Scientist: The site is a largely nonpolar patch of strands and loops, so a binder has to displace water there without leaving polar groups buried and unpaired. The target is a TNase-like domain-containing protein from Phyllobacteriaceae, or possibly one domain of it, and the binder is a nanobody.

Target: MAIPFPTPIPAWRPRFIAAAVTVVAMIFPHSRSLAADVFPGPVMAHVLKVIDGDTFTAQALIWPGQMLTVNVRLRGVDAPELRACCEQEREAAMRATHALEHLIQSDAPVAISNIASDKYYGRVVADVTTGAGDRVAQRLLDADLVKPYAGGGRAGWC

Starting nanobody: QVQLQESGGGLVQAGGSLRLSCAASGNIIRFNAAGWYRQAPGKERELVAGIAFNGNTKYADSVKGRFTISRDNAKNTVYLQMNSLKPEDTAVYYCAVFAYGRENPFELREYWGQGTQVTVSS

Predicted structure:
Amino acid sequence: MAIPFPTPIPAWRPRFIAAAVTVVAMIFPHSRSLAADVFPGPVMAHVLKVIDGDTFTAQALIWPGQMLTVNVRLRGVDAPELRACCEQEREAAMRATHALEHLIQSDAPVAISNIASDKYYGRVVADVTTGAGDRVAQRLLDADLVKPYAGGGRAGWC
Amino acid sequence: QVQLQESGGGLVQAGGSLRLSCAASGNIIRFNAAGWYRQAPGKERELVAGIAFNGNTKYADSVKGRFTISRDNAKNTVYLQMNSLKPEDTAVYYCAVFAYGRENPFELREYWGQGTQVTVSS
């Protein structure tokens, strides 16, 4: 009478082989996509909603009869976070958000230009100019509502 | 000045595949949007597939799941992969690109190719 062998290990089939194969895919960063494709524009867009001090949602006509909805992050600036832990940052975020709303949320469209893909799907990084000719990021910087940002770590607000 | 040249059309049996290419000339390699349109005899020109500056795509309902638009910015080329072709896909296919002008910033300018015939036999 043969001694029963232990049950075959399922990990031999899928997890052992899959782990060896997928390790390479998990270490590829997506940083190249942000720098490679800059679209000069302009694209004219109507602002739908200001999200925070450096981000808004807009609609653009880019095919005849069709509107495209995009999320736009202002290039070169970093706004304080609305959901920050410290009260000083939350209050600064509300001021920056309100100021951005005042600058861009109207019946007149904004022009977005030098448009680059962002790491968040459906978001772009761009320069934004109002119908009155205001460079939006610069106006917020001049008012000390946002900080200069070139990528990497965020500056402190607290 | 933008010039567009379509290629890849022809005769194919139903269920077959074709790949259309649209090569752009000049200095404009990036547009607000690019698209493929088609016009069958006696019908209005219709959008088949579009690709926007942010990579988002749009398809006519009749081609979803069968057709794929893509672009190669390095080659300044837009592609339409057409699979599972049907006789009702028979049409002249036009490449188009769209951009806002600096002189009239609210005017969406259109640039069209000459068209390429696609014929799908039963």
């Amino acid at each position: 009478m043969a001694i029963p062998f232990p049950t075959p290990i399922p990990a031999w089939r899928p997890r052992f082989i899959a782990a060896a194969v997928t390790v390479v895919a998990m270490i590829f960063p997506h940083s190249r996509s942000l720098a490679a494709d800059v679209f000069p524009g302009p694209v004219m867009a109507h602002v739908l909603k200001v999200i925070d001090g450096d981000t808004f949602t807009a609609q653009a006509l880019i095919w005849p009869g069709q509107m495209l909805t995009v999320n736009v992050r202002l290039r070169g600036v970093d706004a304080p976070e609305l959901r920050a832990c410290c009260e000083q940052e939350r209050e600064a975020a509300m001021r920056a958000t309100h100021a951005l709303e005042h600058l861009i949320q109207s019946d007149a469209p904004v022009a977005i230009s030098n448009i680059a893909s962002d790491k968040y799907y459906g978001r772009v990084v761009a320069d934004v100019t109002t119908g009155a000719g205001d460079r939006v990021a610069q106006r917020l910087l001049d008012a000390d509502l946002v900080k200069p940002y070139a990528g990497g770590g965020r500056a402190g607000w607290c | 000045q933008v010039q567009l040249q379509e290629s890849g059309g022809g005769l194919v049996q139903a269920g077959g595949s074709l790949r259309l290419s649209c090569a752009a000339s000049g200095n404009i390699i990036r547009f607000n949007a690019a698209g493929w349109y088609r016009q069958a005899p006696g019908k209005e020109r219709e959008l088949v597939a579009g690709i926007a500056f942010n990579g988002n795509t749009k398809y006519a309902d009749s081609v979803k799941g069968r057709f794929t638009i893509s672009r190669d910015n390095a080659k300044n080329t837009v592609y339409l992969q057409m699979n599972s072709l049907k006789p009702e896909d028979t049409a002249v296919y036009y490449c188009a690109v769209f951009a806002y002008g600096r002189e009239n910033p609210f005017e969406l300018r259109e640039y069209w190719g000459q068209g390429t015939q696609v014929t799908v036999s039963s």

Colleague: Every structure and outcome here is a computed prediction, with nothing measured. Numbering runs sequentially along each chain, without an antibody scheme. Each variant is made from, and compared with, the parent sequence, meaning the best design so far. The starting nanobody has no reliable placement on the target, so its contacts are unknown.

Scientist: Is predicted binding better after changing the nanobody's Phe31 to Asp, in CDR1?

Colleague: No, it's worse, and the placement stays uncertain. A charge replaces an aromatic ring, but no contacts are available to explain the result.

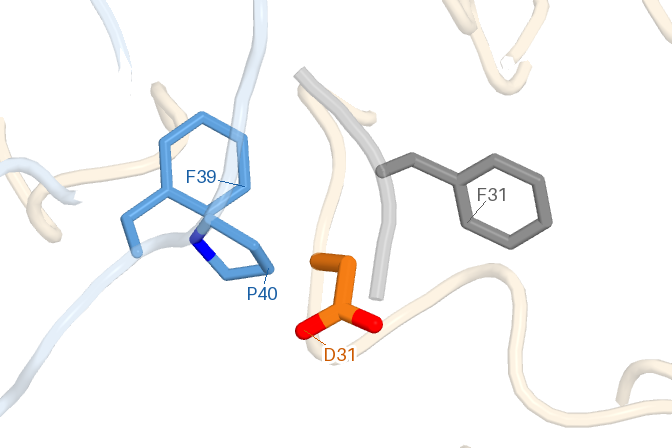
Phe31 to Asp near target Phe39 and Pro40, with the old side chain gray, the new one orange and target residues blue. The close-ups each come from a single predicted structure, whose polar contacts are dashed; a bond that most other predictions lack is treated as absent in the text.

Scientist: What's your verdict on Phe53 to Gln in CDR2, with Phe98 to Tyr in CDR3?

Colleague: A predicted hindrance, again without a dependable pose. Both edits add polarity, but their effects can't be separated.

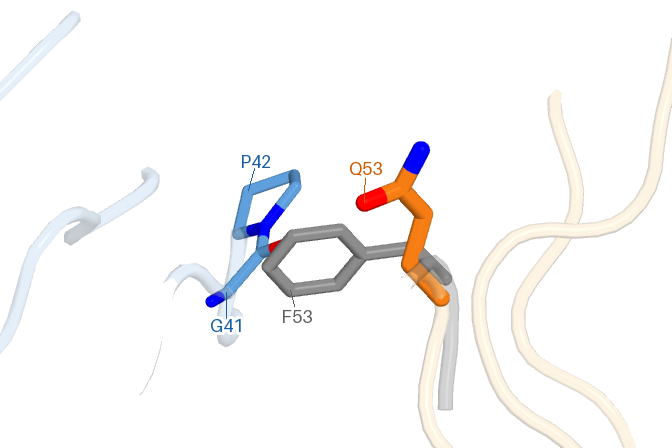
Phe53 to Gln, with target Gly41 and Pro42.

Scientist: Is Asn32 to His in CDR1, with Tyr100 to Lys in CDR3, predicted to improve on the parent sequence?

Colleague: No, it's a step backward. The nanobody still has no clear position, so I can't give a structural reason.

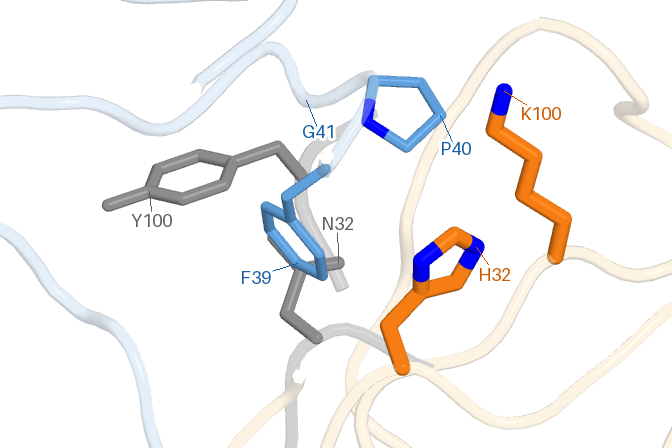
Asn32 to His and Tyr100 to Lys, with target Phe39, Pro40 and Gly41.

Scientist: Is modelled binding better after Ala52 to Tyr, in CDR2?

Colleague: It's worse. The ring might need more room than it has, but with the pose unresolved that is a guess.

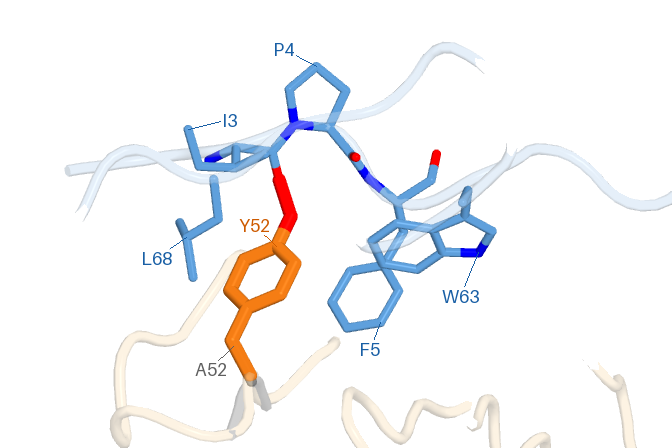
Ala52 to Tyr, with target Phe5, Trp63 and Leu68.

Scientist: Does Phe106 to Thr, in CDR3, help or hinder?

Colleague: It's predicted to help greatly, and this becomes the parent sequence. A well-defined pose appears, with Thr106 against target Leu61. That contact hardly explains so large a gain; perhaps the smaller side chain lets CDR3 settle where the ring would obstruct it.

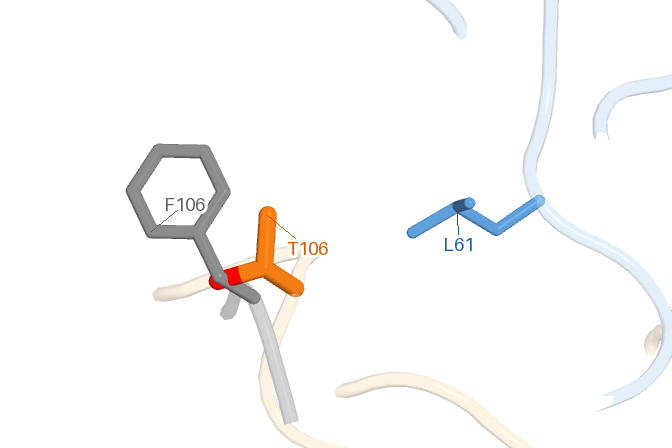
Phe106 to Thr, with target Leu61.

Scientist: Phe53 now nestles among target Phe39, Val43, Ala60, Ile62, Leu68, Val70 and Ile115, while Phe98 rests on target Trp63 and Pro64. Is Phe53 to Met with Phe98 to Leu an improvement?

Colleague: No, a large predicted step backward, and the pose becomes unreliable. Both replacements are hydrophobic, which suggests that the size or flat shape of at least one ring matters.

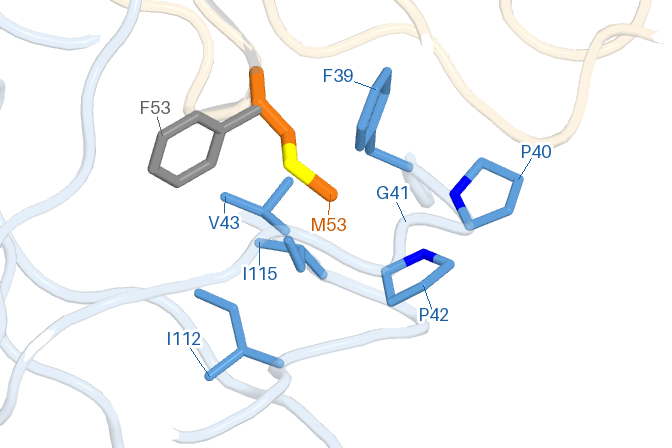
Phe53 to Met, with target Phe39, Val43 and Ile115.

Scientist: Lys58 in CDR2 lies against target Trp63, and Ala99 in CDR3 has no lasting contact. Is binding better after Lys58 to Phe and Ala99 to Arg?

Colleague: Better, yes, as predicted, and both edits are kept. Phe58 covers target Trp63 and Gln66, while Arg99 finds no steady partner. The pose shifts. Nanobody Asn32 meets target Phe39 and moves its hydrogen bond from the target backbone at Leu61 to Pro42, and the backbone of nanobody Ala34 hydrogen-bonds to target Trp63. Phe53 loses target Ala60 and Val70. A ring plausibly suits the neighboring tryptophan, though Arg99 could contribute indirectly.

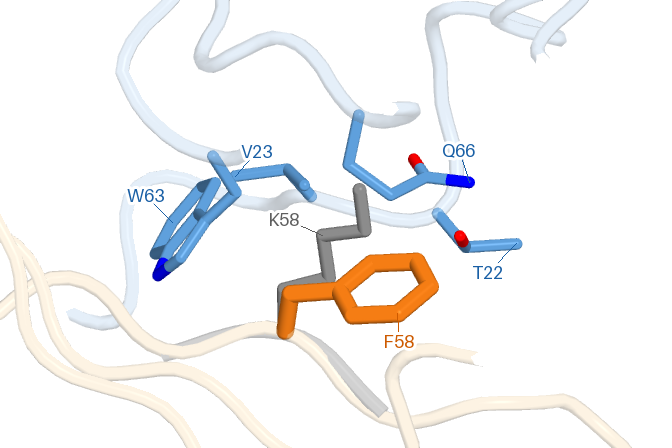
Lys58 to Phe, with target Trp63 and Gln66.

Scientist: Arg30 in CDR1 grazes target Phe39, and Pro105 in CDR3 brushes target Pro42 and Met44. Your verdict on Arg30 to Phe with Pro105 to Leu?

Colleague: A severe hindrance in the prediction, leaving no trustworthy pose. Such light contacts don't explain it. Proline restricts the backbone and may hold CDR3 in shape, but either edit could be responsible.

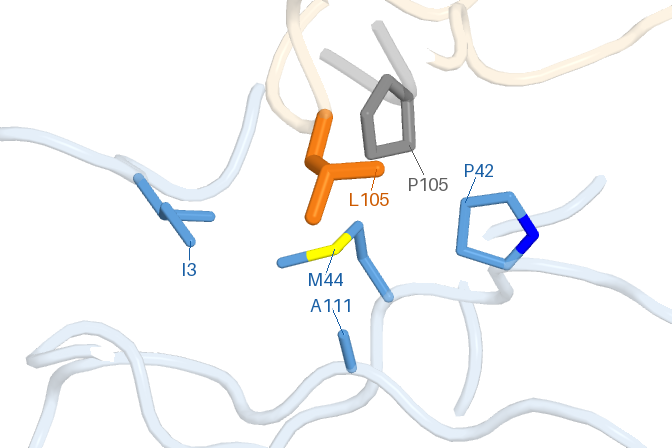
Pro105 to Leu, with target Pro42 and Met44.

Scientist: Neither Thr57 nor Tyr59 in CDR2 consistently touches the target. Is Thr57 to Asp with Tyr59 to His predicted to be an improvement?

Colleague: No, roughly equal, so the parent sequence stays. The new residues don't engage the target either, which probably explains the tolerance. Nanobody Tyr100 picks up contact with target Leu61, without an overall gain.

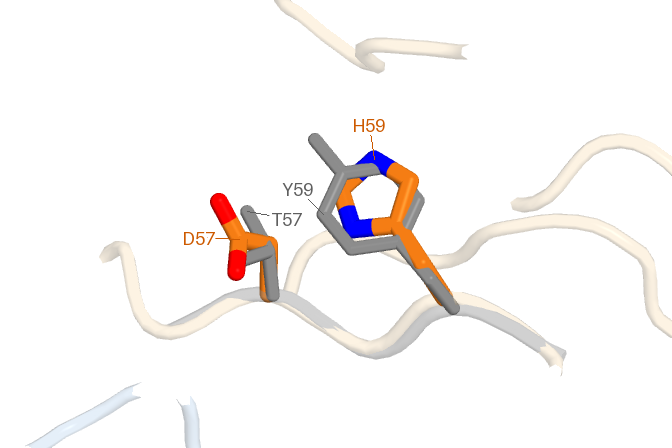
Thr57 to Asp and Tyr59 to His, with no target residue close enough to draw.

Scientist: In CDR2, Gly50 just reaches target Trp63, and Phe53 sits among target Phe39, Val43, Ile62, Leu68 and Ile115. Is binding better after Gly50 to Pro and Phe53 to Leu?

Colleague: It's predicted to be far worse, with no dependable placement. Leucine may underfill that hydrophobic cluster, or proline may distort the nanobody's strand.

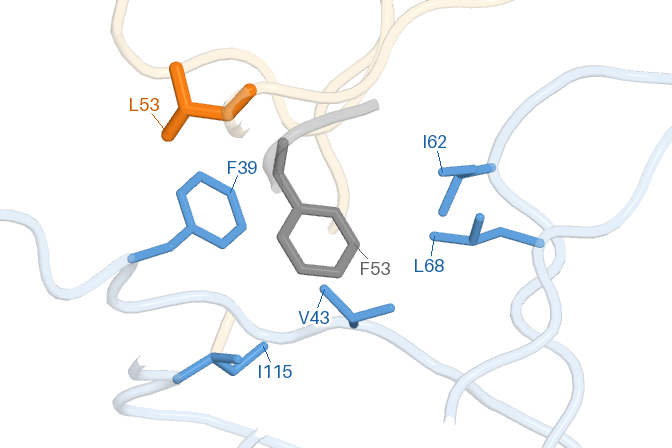
Phe53 to Leu, with target Phe39, Val43, Ile62, Leu68 and Ile115.

Scientist: Asn56 in CDR2 leans on target Leu68. Is Asn56 to Ser a help, a hindrance or neither?

Colleague: A predicted help, and it's carried forward. Ser56 touches the same leucine, so the contacts offer no explanation. A smaller polar group may be easier to accommodate beside a nonpolar side chain.

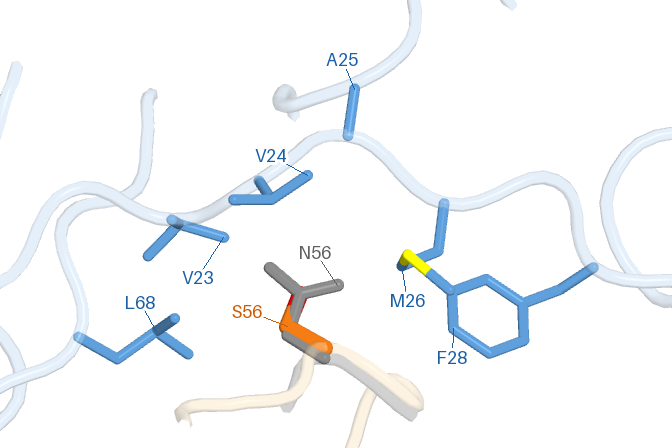
Asn56 to Ser, with target Leu68 and the stretch from Val23 to Met26.

Scientist: In CDR1, Ile29 skims target Phe39, and the Ala34 backbone hydrogen-bonds to target Trp63. Does Ile29 to Ser with Ala34 to Leu improve on the parent sequence?

Colleague: Yes, a predicted improvement, and both edits are kept. Ser29 still skims that ring, and Leu34 keeps the backbone bond. Leucine might firm up the nanobody's own packing, but the contacts reveal no cause and neither edit is tested alone.

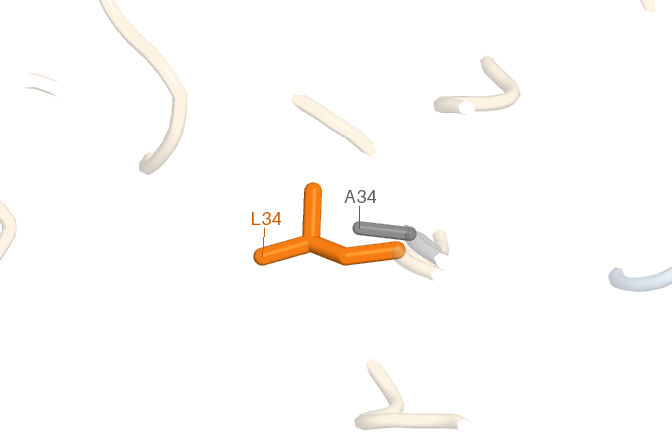
Ala34 to Leu, with no target residue close enough to draw.

Scientist: Phe58 lies across target Trp63 and Gln66. Is modelled binding better after Phe58 to Gln?

Colleague: No, it's worse. Gln58 keeps the tryptophan contact and hydrogen-bonds to the backbone of target Met67, but leaves target Gln66. Nanobody Ser56 also loses target Leu68, and nanobody Tyr100 loses its packing against target Leu61. The added bond apparently doesn't replace the ring's broad surface.

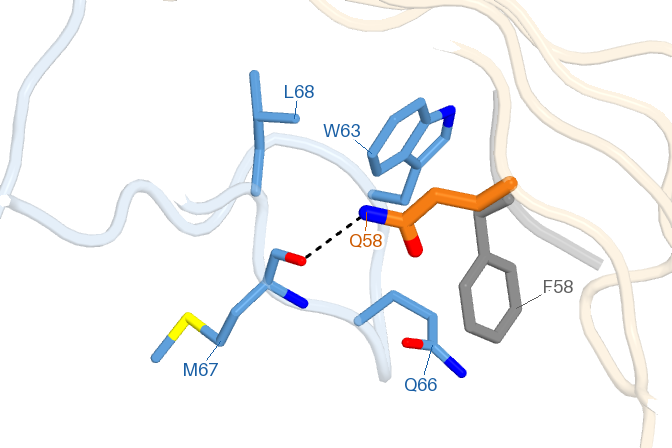
Phe58 to Gln, with target Trp63, Gln66, Met67 and Leu68.

Scientist: In CDR3, Tyr100 contacts target Pro42, Val43, Met44 and Leu61, and hydrogen-bonds to that leucine's backbone. Glu110 rests against target Pro64. Your verdict on Tyr100 to Lys with Glu110 to Asp?

Colleague: A major predicted hindrance, and the pose is no longer credible. Lysine would put a charge among nonpolar residues where tyrosine supplies a ring. Both variants with Lys100 fare worse, but each has a second edit, and here the shorter aspartate may also matter.

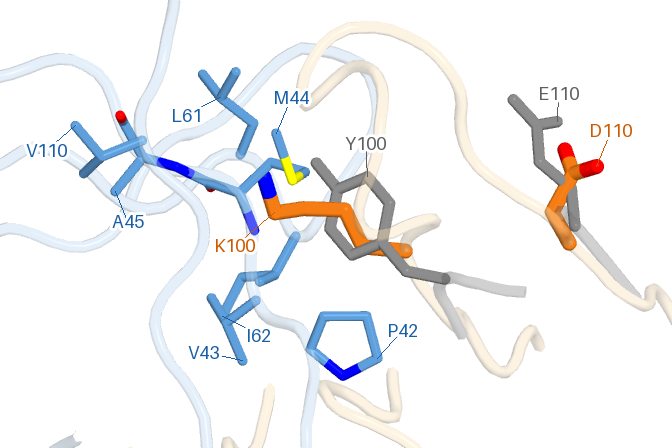
Tyr100 to Lys and Glu110 to Asp, with target Pro42, Val43, Met44 and Leu61.

Scientist: In CDR1, Ser29 has only a glancing contact with target Phe39, while Ala33 tucks against target Ile62 and Trp63. Is Ser29 to Tyr with Ala33 to Glu an improvement?

Colleague: No, a long step backward in the prediction, with the placement uncertain. I suspect glutamate is too large and too charged for that nonpolar spot, though the tyrosine can't be excluded.

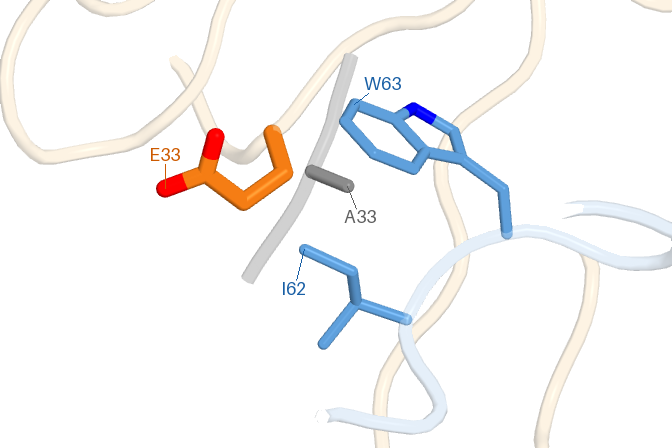
Ala33 to Glu, with target Ile62 and Trp63.

Scientist: Phe98 touches target Trp63 and Pro64. Is predicted binding better after Phe98 to Met?

Colleague: It's worse. Met98 keeps the proline but loses the tryptophan. Nanobody Asn32, Ser56 and Tyr100 also lose packing against target Ile62, Leu68 and Leu61, respectively. This single edit suggests that the rigid ring helps seat the wider interface. The earlier Leu98 variant fits that idea, while the Tyr98 variant, with its second edit, leaves open whether another ring would serve.

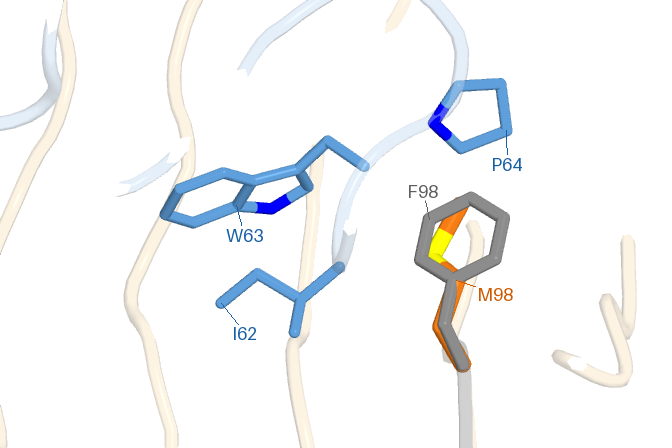
Phe98 to Met, with target Ile62, Trp63 and Pro64.

Scientist: Phe58 contacts target Trp63 and Gln66, and Asn104 in CDR3 has no steady partner. Do Phe58 to Tyr and Asn104 to Asp help or hinder?

Colleague: Neither, really, in the prediction, so the parent sequence stays. Tyr58 keeps both contacts and adds a hydrogen bond to target Gln66, while Asp104 remains unengaged. The ring seems to be what counts, and the new bond may only replace one to water.

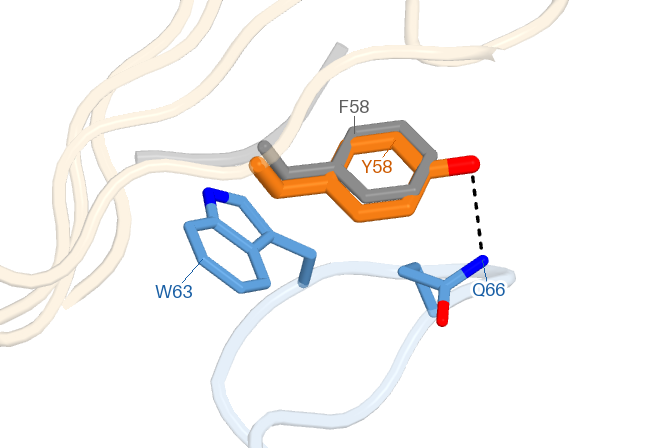
Phe58 to Tyr, with target Trp63 and Gln66.

Scientist: Which design is best overall?

Colleague: The one carrying Ile29 to Ser, Ala34 to Leu, Asn56 to Ser, Lys58 to Phe, Ala99 to Arg and Phe106 to Thr. It has a well-defined modelled interface and is predicted to bind far better than the start.

Final nanobody: QVQLQESGGGLVQAGGSLRLSCAASGNISRFNALGWYRQAPGKERELVAGIAFNGSTFYADSVKGRFTISRDNAKNTVYLQMNSLKPEDTAVYYCAVFRYGRENPTELREYWGQGTQVTVSS

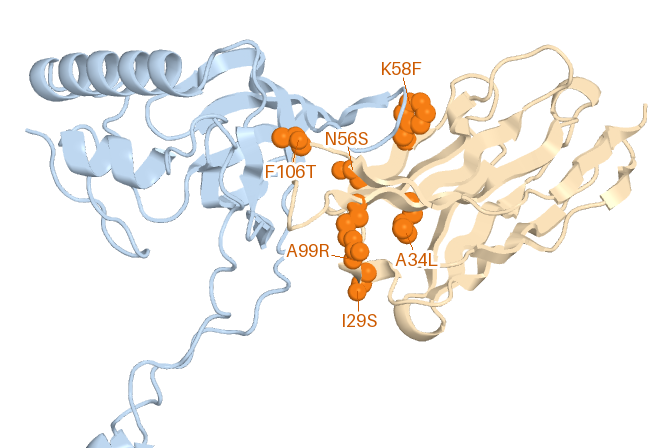
The final complex, with the target pale blue, the nanobody pale orange and side chains that differ from the start as orange spheres.

Scientist: What does this target want from a binder?

Colleague: The predictions favor aromatic rings on its nonpolar surface. Nanobody Phe53 fills the cluster around target Phe39, Val43, Ile62, Leu68 and Ile115, and nanobody Tyr100 covers target Pro42 to Met44 and Leu61. Target Trp63 is a hub, met by nanobody Phe58 and Phe98 and supported by Ala33, Leu47 and Ala52. Single edits back the rings at 58 and 98, with tyrosine apparently acceptable at 58; the case for 53 and 100 rests on contacts and paired edits.

Hydrogen bonds run from nanobody Asn32, Tyr37 and Tyr100 to the target backbone, and from the nanobody's Leu34 backbone to target Trp63. The predictions also favor small side chains at nanobody positions 56 and 106 and, less certainly, keeping Ala33, Gly50, Ala52 and Pro105. They argue against replacing the interface rings with flexible chains, putting charges against the hydrophobic patch, or giving up packing for an extra hydrogen bond.